Substitutions in a nanobody against a ChrR-like cupin protein

The target is a ChrR-like cupin domain-containing protein from Actinomycetes.

Target sequence: MPDVTVFRNVLRNGFDQTDLPWVPWAEPGRVGVEYVVLWGPDPAEDEDSASLLLRFPPGAHGDFHEHLGHELMLVLDGTLDHSDGRRFHRGDLVVEEPGTRHQMSSAEGCTVLAVRARPAAPRTPEDGEITTGVGAGATSA

Starting nanobody, numbered sequentially along the chain: QLQLVESGGGLVQAGGSMRLSCAASRNIDILVMGWHRQAPGKQRELVAKIYYESTYYADSVKGRFTISRDNTKNTVYLQMNSLKVEDTAVYYCAAKDFLDGLSYWGQGTQVTVSS

Predicted starting complex, target first:
């Protein structure tokens, strides 16, 4: 039987995250990231989409990857650092189109809603490609 | 780094049964787990995959093979019943991280079905 699940007040100061079933995401290329799966793929229907709440404690980072489909990110709390030097704050909605590549991190900590139409793919940055927040803080020569 | 280790392969008579196991070195909650096989001279083919309660099976194995998982043991299983000689292949455990698309493969375990 299909159902409806409600997470109330996710953008309000005081959104209670302590009762959520956070799981450490310990795969290589990541440090400190935690997740709650909202939905995952459906092999029976050949559907690859997924959605997560993601939590970055201060200093955490994800891996470098390429998006194979669209990805939506909504910052629910704190600050999310994009490897291109941009910083996103609570209430910012970020859309990554297929073919974009990045690594996300959070110096101050953050919680993010992510929805992916298709899985990302890990990549090795090419010469001159911006990776971590280093490119944002440094002028390219 | 995720490591996948298959076990349970070997020699079995046609009509028999065998269970393969795949132990993952880490939590599998965000992984689509699966089994592929490669028979001599053929391309590797998907056999089955699973995420929680959702499963997929190749037509050639439907009704004979069952994929299952035990997240508390980070292990996925392939129960193979009513085995046929054409099921002879190297069976590979596979995992795909559905958030960043990383794929992981075991080294394979030989299954040989004799008449």
């Amino acid at each position: 039987m299909p159902d409806v699940t409600v997470f109330r007040n996710v953008l309000r100061n005081g959104f209670d995250q302590t009762d959520l079933p956070w799981v450490p995401w310990a795969e290589p290329g990541r440090v400190g990231v935690e997740y709650v799966v909202l939905w995952g793929p459906d092999p029976a229907e050949d559907e690859d989409s997924a959605s997560l709440l993601l939590r970055f404690p201060p200093g955490a980072h994800g891996d470098f990857h390429e998006h194979l489909g669209h990805e939506l990110m909504l910052v629910l709390d704190g600050t999310l650092d994009h490897s291109d030097g941009r910083r996103f704050h609570r209430g910012d909605l970020v859309v990554e189109e297929p073919g974009t590549r990045h690594q996300m991190s959070s110096a101050e900590g953050c919680t993010v809603l992510a929805v992916r139409a298709r899985p990302a793919a890990p990549r090795t940055p090419e010469d001159g490609e911006i990776t971590t927040g280093v490119g944002a803080g440094a002028t390219s020569a | 780094q995720l490591q996948l280790v298959e076990s349970g392969g070997g020699l079995v008579q046609a009509g028999g049964s065998m269970r393969l196991s795949c132990a993952a070195s880490r939590n599998i909650d965000i992984l689509v787990m699966g089994w592929h096989r490669q028979a001599p001279g053929k391309q590797r083919e998907l056999v089955a995959k699973i995420y929680y309660e959702s499963t997929y099976y190749a037509d050639s194995v439907k009704g004979r093979f069952t994929i299952s998982r035990d997240n508390t043991k980070n292990t996925v299983y392939l129960q193979m019943n009513s085995l046929k000689v054409e099921d002879t292949a190297v069976y590979y455990c596979a995992a795909k991280d559905f958030l960043d698309g990383l794929s992981y493969w075991g080294q394979g375990t030989q299954v040989t079905v004799s008449s």

All structures and changes in binding described here are computed predictions, and none has been confirmed by measurement.

1. The binder's D100, in CDR3, forms a salt bridge with target R30. Would you expect D100T to loosen the binder's hold? No, it is predicted to tighten it. Threonine gives up the salt bridge and rests against target P122, while CDR2 loses contacts with target P41 and A44. A partly nonpolar side chain probably suits the proline ring better than a charged one. D100T is carried forward.

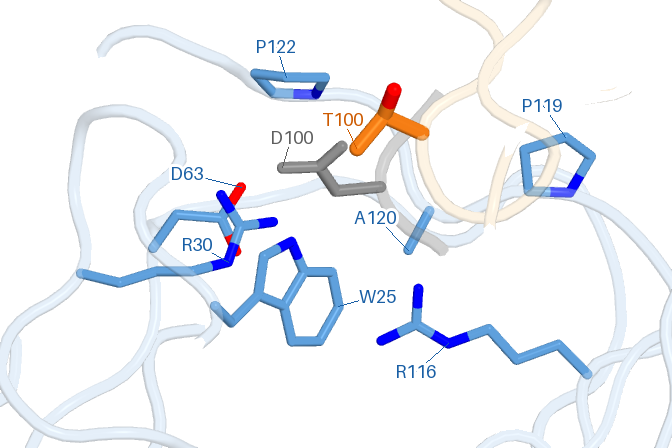
D100T near target R30 and P122, with the old side chain gray, the new one orange and the target's residues blue. Only one of the repeated predictions is pictured each time, with dashes for its possible hydrogen bonds; the text counts only contacts that most of the models share.

2. In CDR2, the binder's K49 lies against target P43. Is K49W likely to make the binder stickier? No, it is predicted to be far less sticky. The model cannot place this design reliably, so there are no new contacts to read. A rigid indole may not fit where a slender lysine does.

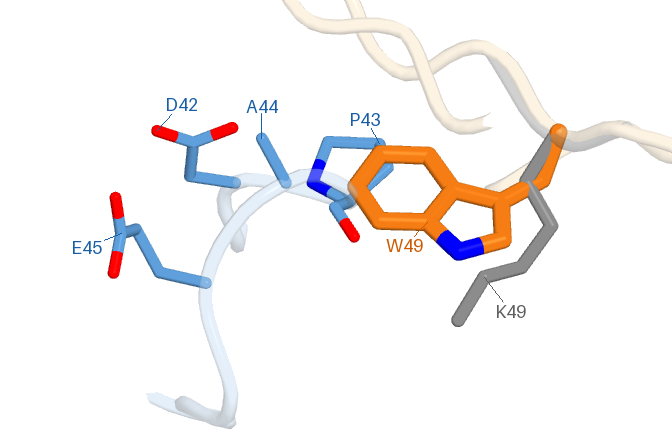
K49W laid onto the earlier design's pose, near target D42, P43, A44 and E45.

3. While binder K49 meets target P43, F98 in CDR3 sits against target G40, P41 and A50. Does K49F+F98Y compromise binding? Yes, predicted binding is severely compromised. Again no trustworthy pose emerges. An aromatic ring at position 49 may be the recurring problem, but this design cannot separate the two substitutions.

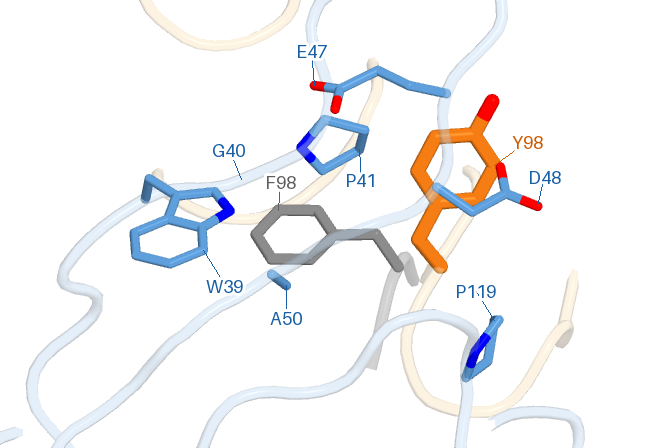
F98Y laid onto the earlier design's pose, near target G40, P41 and A50.

4. The binder's G101, in CDR3, only grazes target P119. Is the G101Q variant worse at binding than the best design so far? Yes, it is predicted to be worse. Glutamine reaches target L68 and P119, and CDR2 gains contacts too, so the contacts do not explain the result. Perhaps the loop needs glycine's backbone freedom.

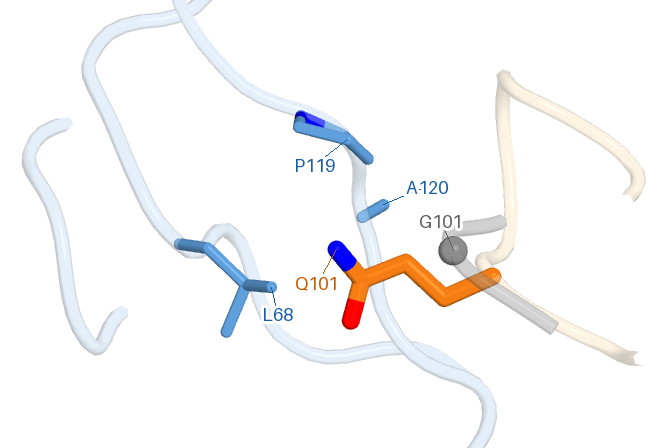
G101Q with target L68, P119 and A120.

5. Also in CDR3, the binder's D97 has no lasting contact with the target. Would you rate D97S as positive, negative or null for affinity? Positive, the prediction says. Serine hydrogen-bonds to target E27, which gains a contact with binder I30 and loses its salt bridge to binder R26. CDR2 also picks up packing against target P41 and D42. Replacing a negative charge with a hydroxyl plausibly suits the nearby glutamate. D97S is kept.

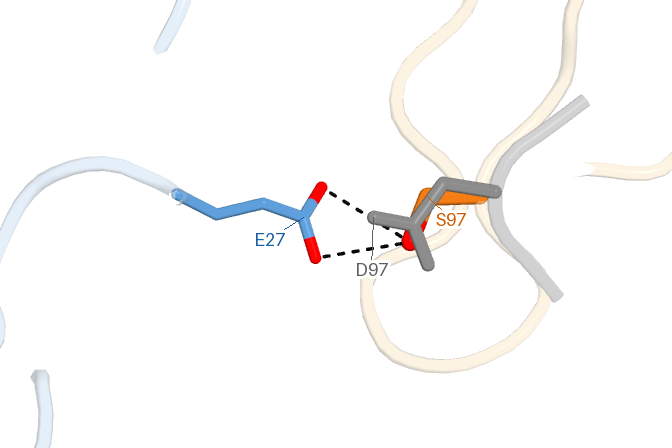
D97S with target E27.

6. The binder's R26, in CDR1, now just brushes target A26 and E27, while S54 in CDR2 touches target D42 and hydrogen-bonds to it and to the backbone of A44. Would you expect R26N+S54R to loosen the hold? No, the modelled hold tightens. Binder N26 only skims target A26, and R54 trades the hydrogen bonds for packing along target D42 and P43. Binder V32 and Y56 gain contacts with target P43 and A44 respectively, while binder Y51 leaves target P41. A long, positive side chain may suit this acidic loop, though neither substitution can be credited alone. Both are carried forward.

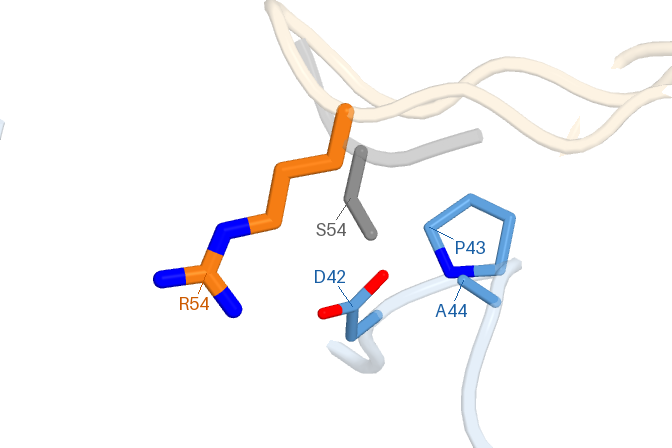
S54R with target D42, P43 and A44.

7. In CDR1, the binder's N27 leans on target V23, and its F98 still covers target G40, P41 and A50. Is N27D+F98L likely to make the binder stickier? No, it is expected to be less sticky. Aspartate keeps the V23 contact, but leucine meets target P41 and P43, leaving G40 and A50, and binder V32 parts from P43. The smaller side chain may cover this patch less well, although the added charge could also matter.

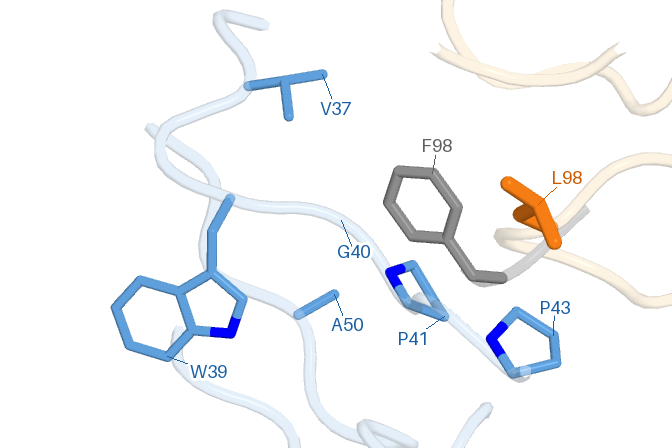
F98L with target G40, P41, P43 and A50.

8. The binder's Y51, in CDR2, contacts target G40 and P43, and its T100 now lies against target E27 and P122, hydrogen-bonding to E27. Does Y51L+T100N compromise binding? Yes, computed binding is compromised. Leucine keeps tyrosine's partners and adds target P41, whereas asparagine keeps the hydrogen bond but loses the packing. Binder N27 and V32 lose their contacts as well. The lost packing at position 100 is a plausible cause, which this pair alone cannot establish.

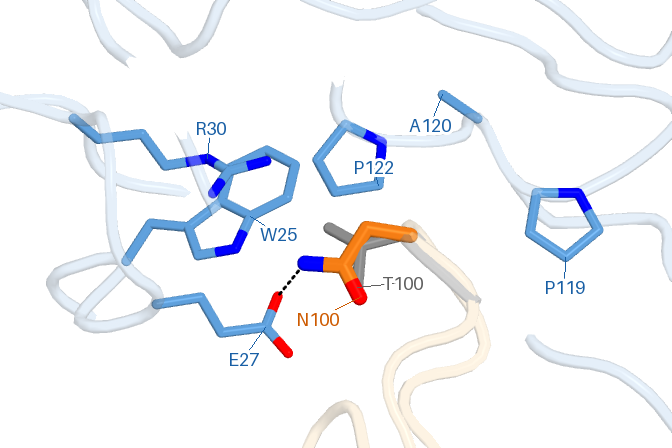
T100N with target E27, R30 and P122.

9. The binder's T55, in CDR2, makes only glancing contact with target P43 and A44. Is the T55R variant worse at binding than the best design so far? No, it is predicted to be about equivalent, and threonine stays. Arginine merely brushes A44, so this position probably contributes little to the interface.

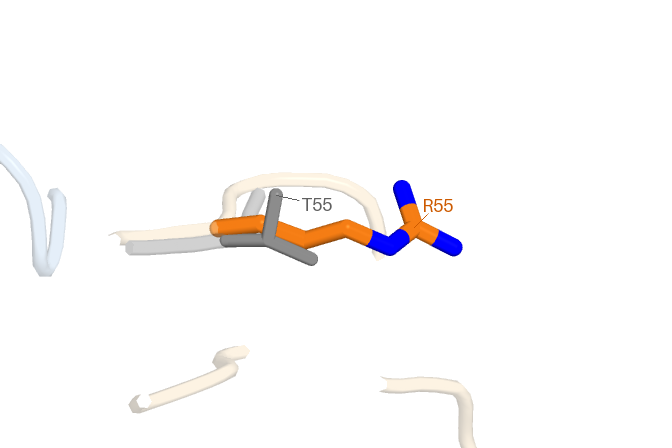
T55R, with no target residue close enough to be drawn.

10. Binder F98 spans target G40, P41 and A50, and binder T100 engages target E27 and P122. Would you rate F98Y+T100S as positive, negative or null for affinity? Strongly negative, by prediction. Tyrosine keeps phenylalanine's contacts, while serine retains only the hydrogen bond to E27. Binder Y51 regains target P41, but binder V32 loses target P43, and binder L99 loses its backbone hydrogen bond with target A120. The cost may come from tyrosine's added hydroxyl, the loss of threonine's methyl group, or both.

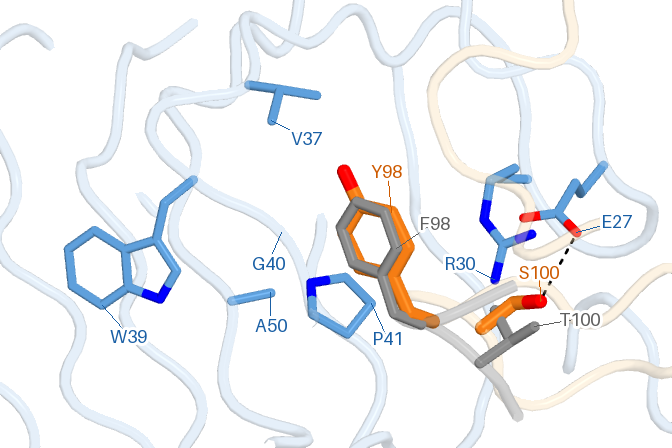
F98Y+T100S with target E27, G40, P41 and A50.

11. The binder's I50, in CDR2, hardly reaches target P43. Would you expect I50V to loosen the hold? Yes, the predicted hold loosens greatly. Valine makes no stable target contact, and the binder shifts. Its Y52 hydrogen-bonds to the backbone of target P41, and its R54 meets target A44 and forms a salt bridge with E45. However, binder I30 loses target E27, and binder V32 and K49 both lose target P43. Isoleucine may support the shape of the binding surface from within.

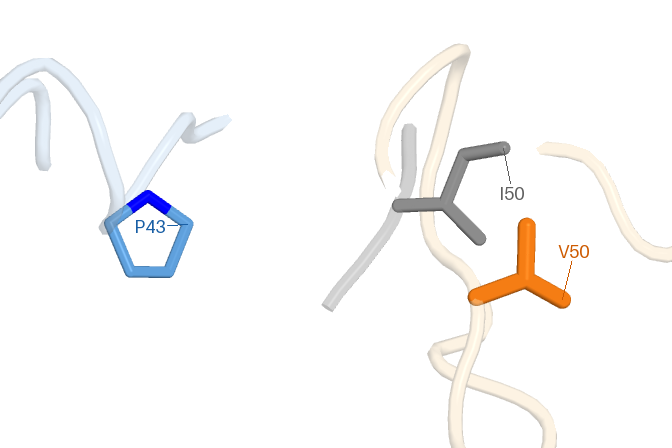
I50V with target P43.

12. The binder's T100 hydrogen-bonds to target E27 and nestles against E27 and P122. Is T100V likely to make the binder stickier? No, it is modelled as far less sticky. Valine keeps P122 but loses E27 altogether, and binder V32 leaves target P43. Since valine has nearly threonine's shape, the missing hydroxyl is the likely reason.

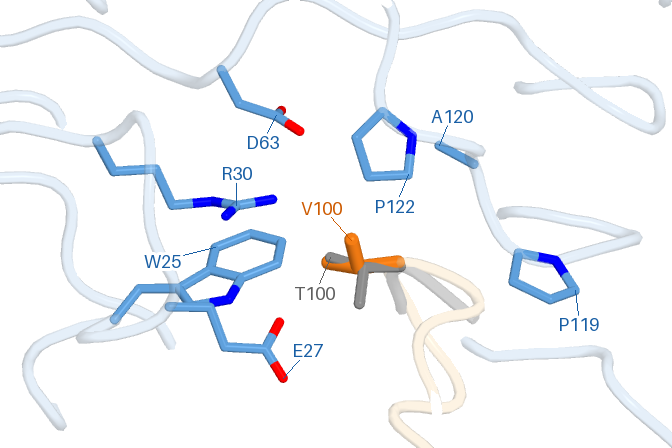
T100V with target E27, R30 and P122.

13. The binder's Y51 rests on target G40 and P43. Does Y51L alone compromise binding? No, predicted binding is essentially intact, though the substitution is not adopted. Leucine touches target G40, P41 and P43, so an aromatic ring seems dispensable here, as does binder V32's contact with P43, which is lost again. This points to T100N as the main liability in design 8.

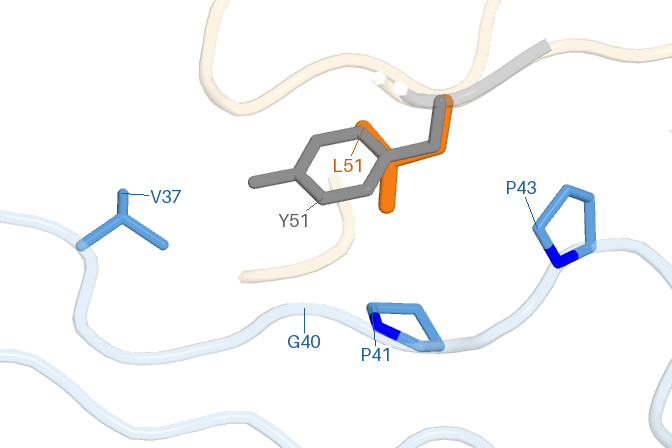
Y51L with target G40, P41 and P43.

14. In CDR1, the binder's D29 sits just within reach of target V23, Y35 and V37. Is the D29N variant worse at binding than the best design so far? No, it is computed to be roughly equivalent, and aspartate stays. Asparagine settles against target Y35, but that contact and the removal of the charge apparently make little net difference.

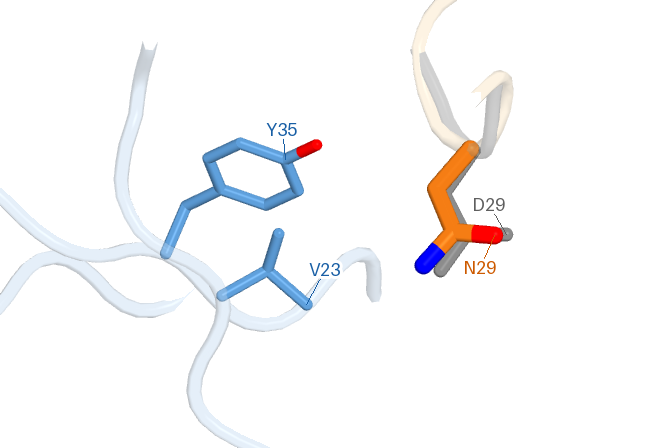
D29N with target V23 and Y35.

15. The ring of binder F98 lies across target G40, P41 and A50. Would you rate F98L alone as positive, negative or null for affinity? Negative, according to the prediction. Leucine holds P41 and A50 but loses G40, and binder V32 slips off target P43. A flat ring probably fits over glycine's exposed backbone better than a branched side chain does. F98L could therefore account for design 7 without any effect from N27D.

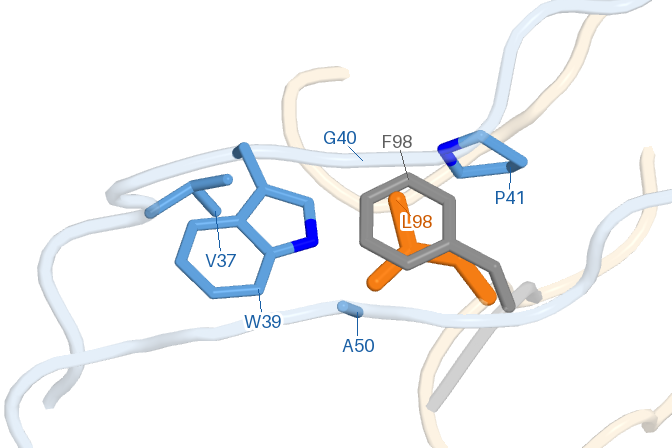
F98L with target V37, G40, P41 and A50.

The best of the series is design 6, which carries R26N+S54R+D97S+D100T. It is predicted to bind far better than the starting nanobody, and its interface is modelled with confidence.

Its sequence: QLQLVESGGGLVQAGGSMRLSCAASNNIDILVMGWHRQAPGKQRELVAKIYYERTYYADSVKGRFTISRDNTKNTVYLQMNSLKVEDTAVYYCAAKSFLTGLSYWGQGTQVTVSS

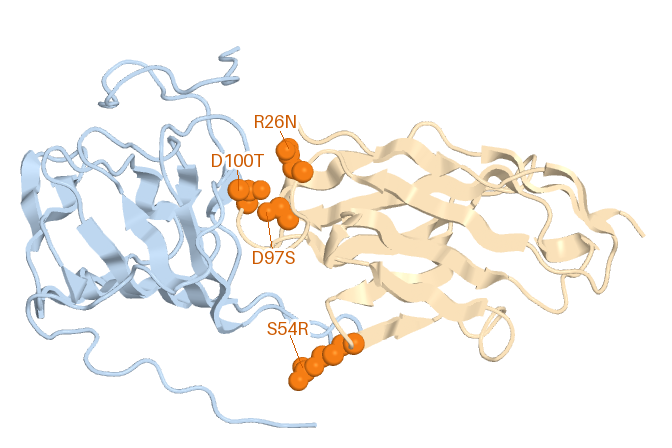
The whole final complex, with the target pale blue, the binder pale orange and the side chains that differ from the start as orange spheres.

So what does this target want from a binder? Around target E27, the predictions favor neutral hydroxyl groups, with binder S97, T100 and Y104 all hydrogen-bonding to it. Threonine fares best among the residues tried at position 100, apparently because it both bonds to E27 and packs against target P122. Phenylalanine is preferred at position 98, over target G40, P41 and A50. Binder L99, never varied, adds nonpolar contact with target W25 and L52 and backbone hydrogen bonds to target R116 and A120.

Along the target loop from G40 to A44, the predictions favor a binder with slender K49, supporting I50, tyrosine or leucine at 51, and Y56 beside R54, although Y56 is never varied and R54 is tested only together with N26. Binder positions 29 and 55 tolerate the substitutions tried. The predictions argue against aromatic rings at 49, valine at 50 or 100, leucine at 98 and glutamine at 101, and they cast doubt on tyrosine at 98, seen only in pairs. They also caution against judging a design by its new contacts alone, since a residue that scarcely meets the target may be holding its neighbors in place.